The starting design is a 72-residue minibinder that sits with its second and third helices against a response regulator transcription factor from Pseudomonadota.

Target sequence: MTCLICVVDDDASFRSAITSLLHSIGYTVAAFGSAEEFLDSGRVADTACLISDVQMSGMNGFELQTRLRENGQQLPIIFVAASPGEKAREQAVRSGALAFLGKPFSEDKLMSLLDQVDRDLRSG

Starting binder: SSPYAPLADRAVAELIGGYDVGHIDFLLWVLETLLDQRAAERGAPLTYEEVRAIAREVLEEYDRKARARRAQ

Folding the sequences together gives this model.
């Protein structure tokens, strides 16, 4: 069984690159240009892990996390950001996110994190 | 998209035969992102020589990781 990984980022190049990578290693992927699009997608309940940019217009990544929690949805989140301050990194850690990755990040780090998600789903 | 995308494509095309890389599309995104960052840090556009040097660093890292995985 393949896990559904959802990606939220307004950068089409990133969405394309990450989708290609995750498909090639066996994940099902749905990518969205905004947090609102993801929330309205009908895919939230099926999402095994969310990869979300922090810095987006409209609802940002931390606001998206808050909205998911308010709706009773507890899913692993990997935050990504191009130029985060120390404050944003600290906030991601306090929020309980699975990880906070600076762009660009290595495919190895992402694959390791998703491997852990997959193992946790099978054990839990 | 990055203004360095054509130069990244060129540099990778010139160098790739010497390296074992996995996912070329993701590698190109990594490279383009690094090039944008390096130009911003410098405060000036990168020359092709600089683009090529950065592309080589990325390809060497991917090749090193590919070899390490096979050694396990």
């Amino acid at each position: 069984m393949t896990c559904l990984i959802c990606v939220v980022d307004d950068d089409a190049s990133f969405r394309s690159a990450i989708t290609s990578l995750l498909h090639s290693i066996g994940y099902t992927v749905a990518a969205f240009g905004s947090a609102e699009e993801f929330l309205d997608s009908g895919r939230v309940a099926d999402t095994a892990c969310l990869i979300s940019d922090v810095q987006m217009s409209g609802m940002n990544g931390f606001e998206l996390q808050t909205r998911l929690r308010e709706n009773g949805q507890q899913l692993p989140i990997i935050f990504v950001a191009a130029s985060p301050g120390e404050k944003a990194r600290e906030q991601a850690v306090r929020s309980g996110a699975l990880a906070f990755l600076g762009k660009p990040f290595s495919e190895d780090k992402l694959m390791s994190l998703l491997d852990q998600v997959d193992r946790d789903l099978r054990s839990g | 998209s990055s203004p360095y995308a054509p130069l990244a494509d060129r540099a990778v095309a010139e160098l790739i035969g010497g390296y074992d890389v996995g996912h070329i599309d993701f590698l190109l995104w990594v490279l383009e992102t690094l090039l944008d960052q390096r130009a911003a840090e410098r405060g000036a556009p990168l020359t092709y020589e600089e683009v090529r040097a950065i592309a080589r660093e990325v390809l060497e890292e991917y090749d090193r990781k590919a070899r390490a995985r096979r050694a396990q």

On helix 2, the binder's Phe26 and Trp29 lie between a target helix carrying Ala17 and Leu21 and a target loop running from Lys103 to Ser106. Binder helix 3 meets the target's acidic Glu107 and Asp108. However plausible, the structures and binding effects here are computed, not measured. Each mutant is made from, and compared with, the best binder so far, called the incumbent.

What happens with p.Trp29Thr on helix 2? Computed binding goes down. The tryptophan spans the target's Ser13, Phe14, Ala17 and Lys103 through Phe105, whereas the mutant cannot be placed reliably. Threonine is probably too small to bridge helix and loop.

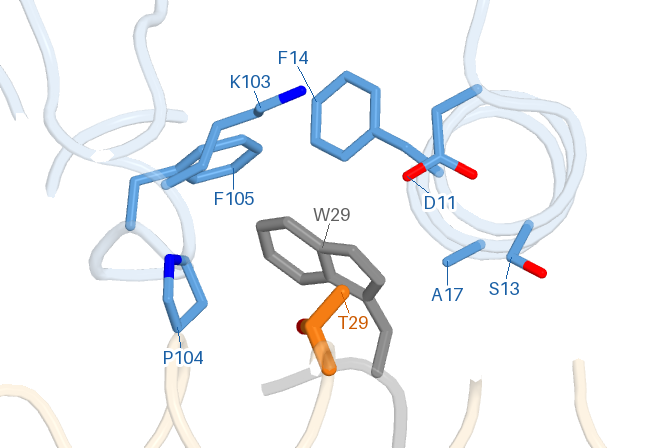
Binder edit p.Trp29Thr, with the old side chain gray, the new one orange and target residues, including Phe14 and Pro104, blue. Each close-up shows one of several predicted models, with close polar atoms joined by dashes; the text goes by what most predictions agree on, which may be fewer bonds.

Does p.Ala66Leu on helix 3 make a difference? Computed binding stays about the same, and the edit is not kept. Neither side chain makes lasting contact with the target, so the extra hydrophobic surface apparently goes unused.

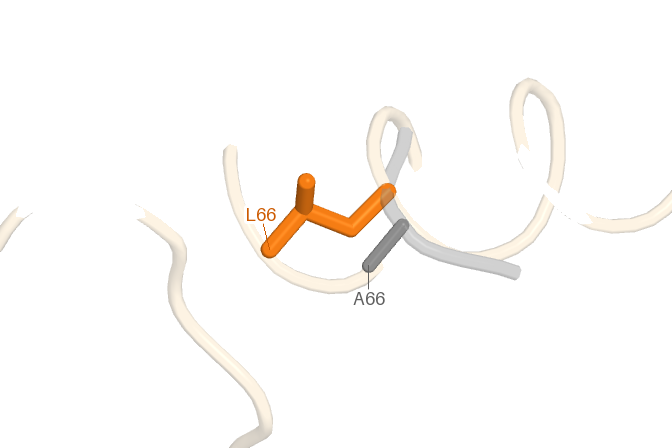
Binder edit p.Ala66Leu, with no target residue near enough to draw.

How does p.Phe26Leu on helix 2 fare? It is predicted to weaken binding. The ring rests against the target's Ala17, Leu21, Phe105 and Glu107, while the mutant has no dependable placement. Hydrophobicity alone seems insufficient here.

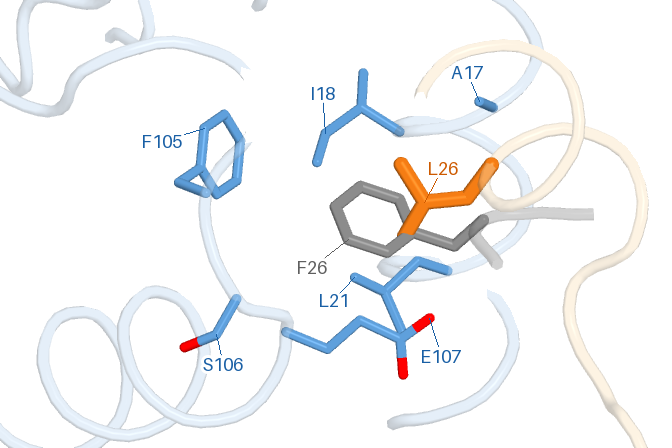
Binder edit p.Phe26Leu beside target Ala17, Leu21 and Phe105.

What follows from p.Thr33Trp, farther along that helix? Computed binding goes down. Threonine lies against the target's Pro104, and with tryptophan the binder's position becomes uncertain, perhaps because the bulky indole crowds the loop.

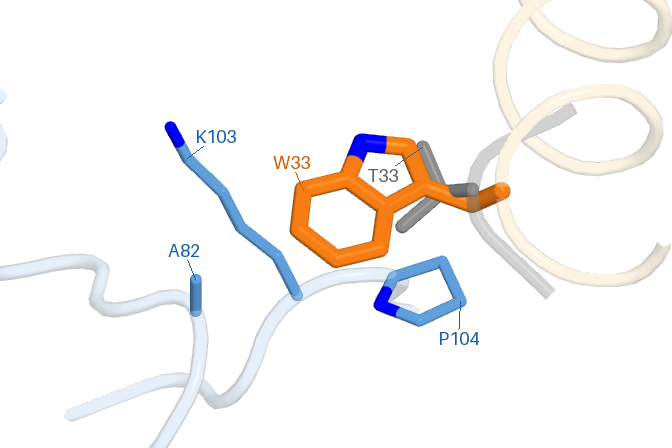
Binder edit p.Thr33Trp near target Ala82, Lys103 and Pro104.

What about p.Val30Thr, also on helix 2? Predicted binding is essentially unchanged, so the starting design remains the incumbent. These similarly shaped side chains both meet the target's Pro104, and the hydroxyl adds no new contact.

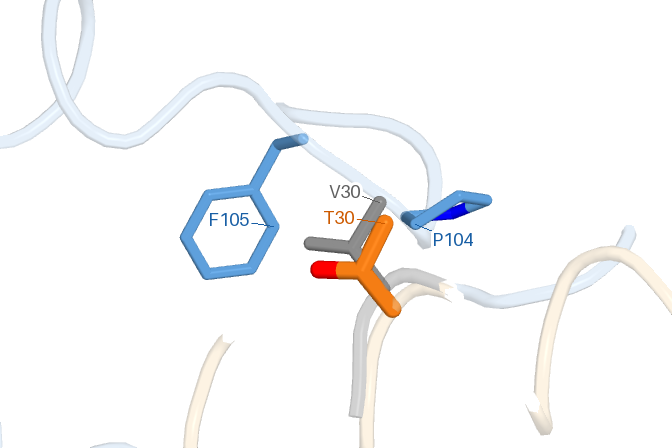
Binder edit p.Val30Thr beside target Pro104 and Phe105.

And p.Val30His at the same position? Computed binding goes up, making this mutant the incumbent. Where valine meets only the target's Pro104, histidine also reaches Phe105 and Ser106 and hydrogen-bonds to the Phe105 backbone. Its longer, polar side chain seems suited to the loop's exposed backbone. Elsewhere, the backbone of binder His23 gains a hydrogen bond to target Glu107, and binder Phe26 gains contact with target Ile18.

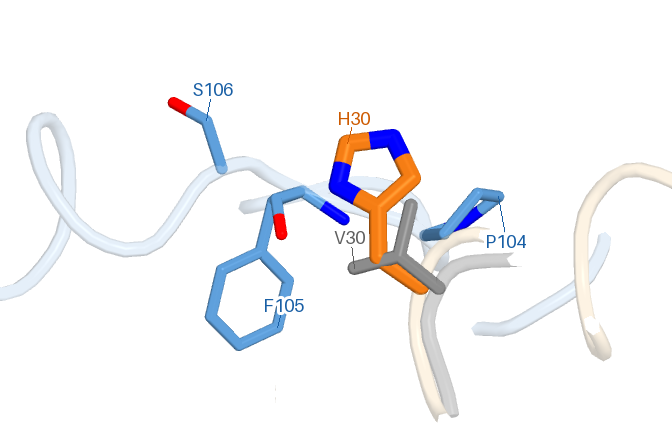
Binder edit p.Val30His beside target Pro104, Phe105 and Ser106.

With His30 in the binder, what does p.Phe26His do? It is predicted to weaken binding greatly. Phenylalanine occupies a largely nonpolar target patch around Ala17, Ile18, Leu21 and Phe105, and the mutant yields no trustworthy complex. A smaller, polar ring probably suits that patch poorly.

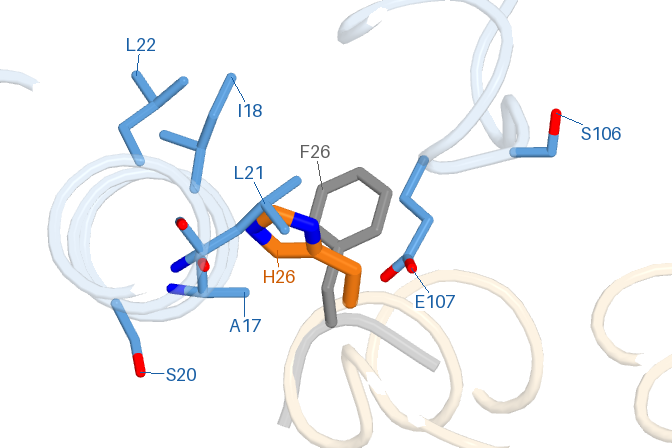
Binder edit p.Phe26His, overlaid on the earlier design's pose, near target Ile18 and Leu21.

What is the effect of p.His30Asn? Computed binding goes down sharply. Histidine's contacts along the target's Pro104 to Ser106 give way to an uncertain arrangement. Asparagine can also form hydrogen bonds, so the ring's reach and packing surface may matter.

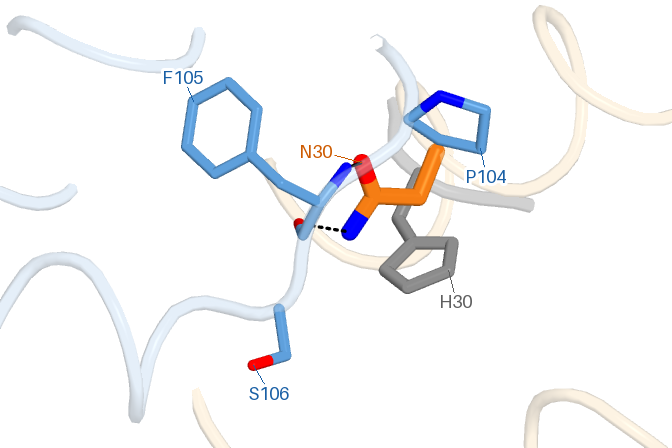
Binder edit p.His30Asn beside target Pro104, Phe105 and Ser106.

Does p.Glu61Asn on helix 3 matter? It is predicted to weaken binding. Glutamate only grazes the target's Ser106, and asparagine has no persistent partner. The edit removes a negative charge, but these contacts do not explain the result.

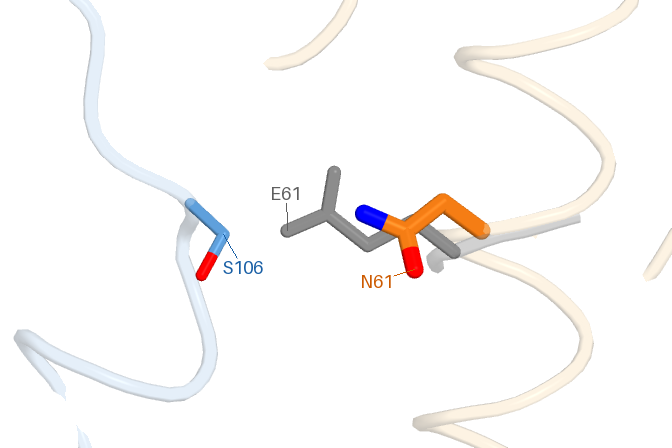
Binder edit p.Glu61Asn near target Ser106.

How does p.Phe26Asn compare with the incumbent? Computed binding goes far down, and no clear binding position emerges. A small amide presumably cannot replace the ring's nonpolar packing against the target's Ile18, Leu21 and Phe105.

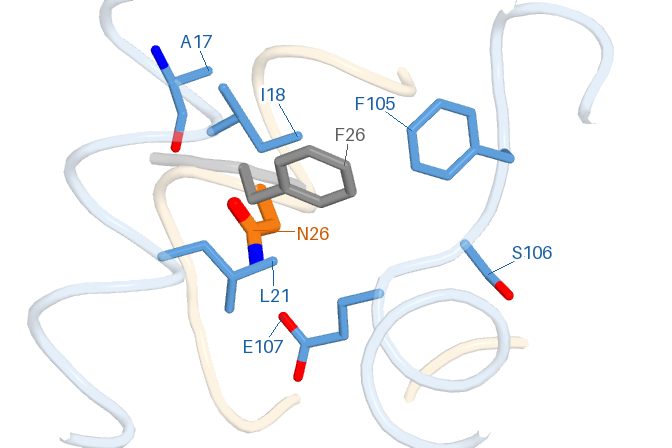
Binder edit p.Phe26Asn, overlaid on the earlier design's pose, near target Leu21 and Phe105.

What comes of p.Gln37Val on helix 2? Computed binding goes down. Glutamine hydrogen-bonds to the target backbone at Ala82 and Lys103, while valine merely brushes Lys103 and Pro104. Losing the long polar side chain is the likely cost. The backbone bond from binder His23 to target Glu107 also disappears.

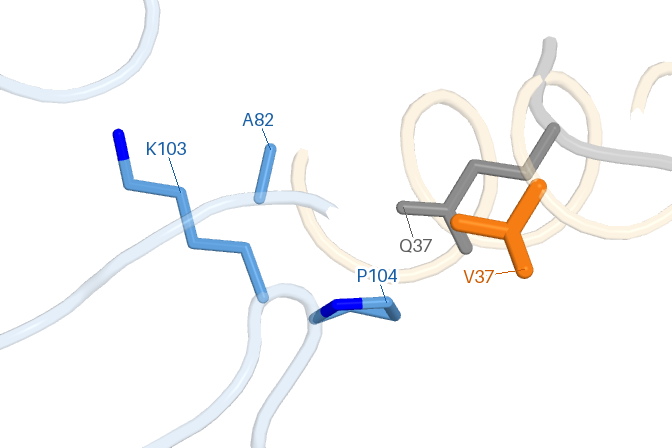
Binder edit p.Gln37Val near target Ala82, Lys103 and Pro104.

How does p.Phe26Leu behave now that the binder carries His30? It is predicted to weaken binding substantially. The ring's contacts between the target's helix and Phe105 again give way to an unreliable placement, so His30 does not appear to compensate.

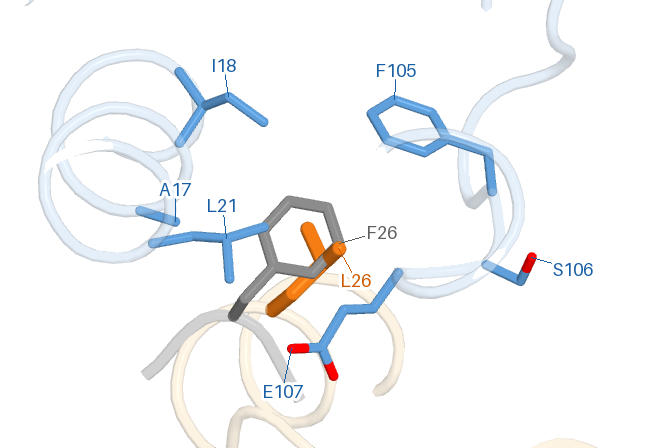
Binder edit p.Phe26Leu among target Ala17, Ile18, Leu21 and Phe105.

What does p.Gly22Arg do in the loop before helix 2? Computed binding goes up, and the edit is carried forward. Glycine skims the target's Glu107, arginine finds no consistent partner, and binder His23 loses its backbone bond to Glu107. The contacts leave the gain unexplained, although a positive charge near an acidic surface could help.

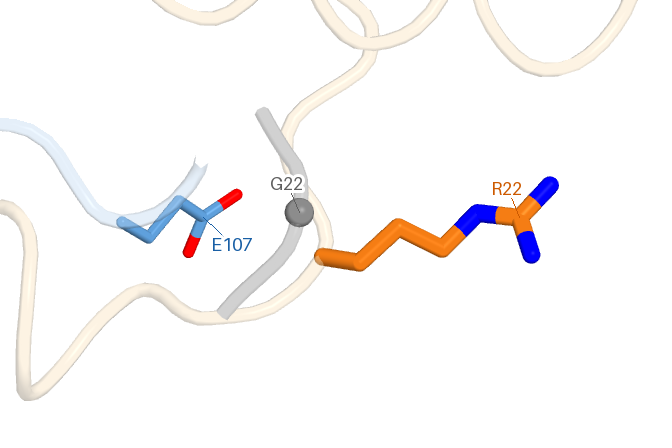
Binder edit p.Gly22Arg near target Glu107.

Where does p.Leu34Phe on helix 2 lead? Computed binding goes down steeply. Both side chains only graze the target's Pro104, and binder Phe26 gains contact with target Ser106. Neither observation accounts for so large a drop.

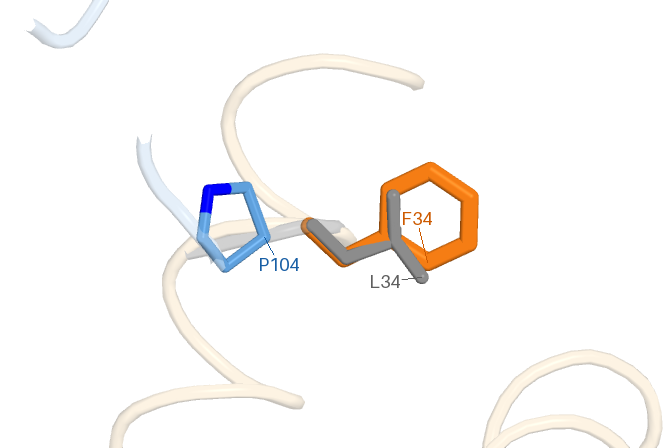
Binder edit p.Leu34Phe near target Pro104.

What about p.His23Asn, in the loop before helix 2? It is predicted to strengthen binding and joins the incumbent. Histidine contacts the target's Leu21 and Glu107, with hydrogen bonds to Ser24 and Glu107. Asparagine gives up Glu107, keeps Leu21 and Ser24, and bonds to both the backbone and side chain of Ser20. The compact amide seems to suit these serines. Binder Arg22 and Asp25 also settle against target Ile25 and Ser20, respectively.

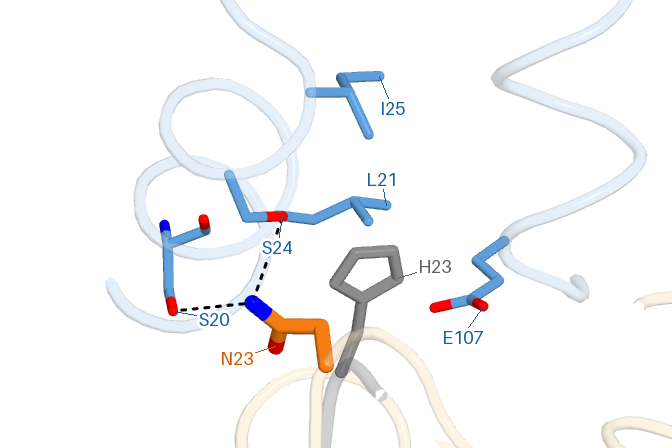
Binder edit p.His23Asn beside target Ser20, Leu21 and Ser24.

How does the design respond to p.Phe26Trp? Computed binding goes down markedly. Tryptophan keeps phenylalanine's partners and adds target Phe14, while binder Lys65 and Arg69 gain salt bridges to target Asp108 and Glu107, respectively. However, binder Asn23 loses its bonds to target Ser20, and binder Arg22 leaves target Ile25. The larger ring may shift the binder at its loop's expense.

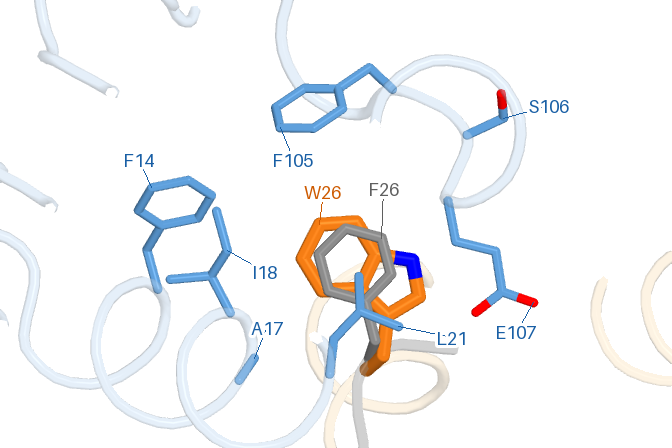
Binder edit p.Phe26Trp among target Phe14, Ile18, Leu21 and Phe105.

And p.Phe26Met? This edit is predicted to weaken binding severely, leaving the binder's placement in doubt. Methionine is nonpolar but flexible, and probably cannot reproduce a flat ring's fit against the target's Leu21 and Phe105.

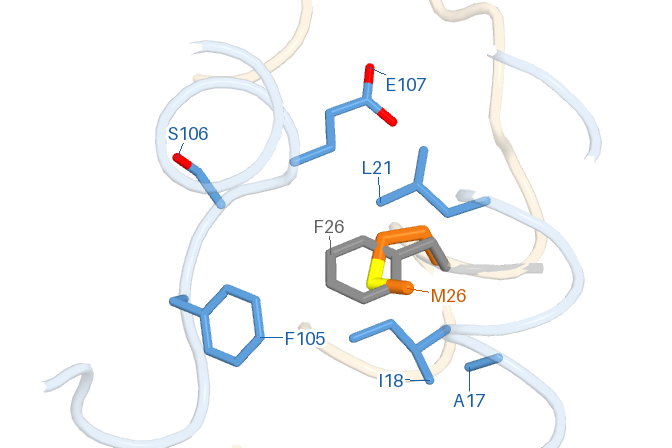
Binder edit p.Phe26Met, overlaid on the earlier design's pose, near target Leu21 and Phe105.

What results from p.Lys65Thr on helix 3? Computed binding goes up, and the edit is kept. Both side chains lie against the target's Asp108, but binder Arg69 now hydrogen-bonds to that residue's backbone. The shorter threonine may let helix 3 seat more snugly.

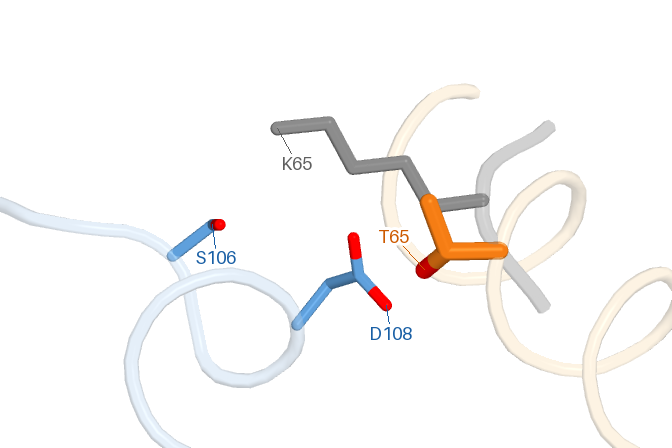
Binder edit p.Lys65Thr near target Ser106 and Asp108.

The best design overall combines p.Gly22Arg, p.His23Asn, p.Val30His and p.Lys65Thr. Its computed binding is far stronger than the starting design's, and its interface is predicted with confidence.

Final binder: SSPYAPLADRAVAELIGGYDVRNIDFLLWHLETLLDQRAAERGAPLTYEEVRAIAREVLEEYDRTARARRAQ

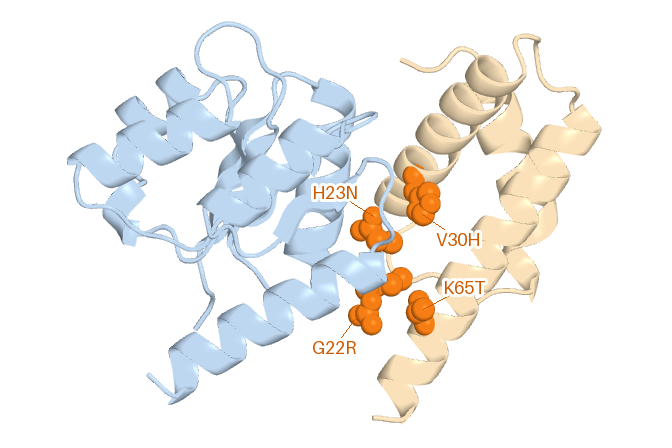
The whole final complex, with the target pale blue, the binder pale orange and side chains that differ from the start as orange spheres.

The predictions favor a binder with an aromatic center, Phe26 and Trp29, lying between the target's helix and loop. Position 26 appears to need phenylalanine's particular size, shape and nonpolar character. Around that center, they favor polar binder side chains that reach the target's backbone: Asn23 to Ser20, His30 to Phe105 and Gln37 to Lys103. At the edges, they favor binder Arg22, which in the final complex lies against target Ile25 and Met111, and a short Thr65 beside target Asp108. Binder Tyr62 meets target Glu107, and binder Arg69 forms salt bridges with target Asp108 and Asp115, though no edit tests either position.

The predictions argue against replacing the binder's Phe26, shrinking Trp29 or His30, putting valine at 37 or asparagine at 61, and placing bulky aromatics at 33 or 34 beside the target's Pro104.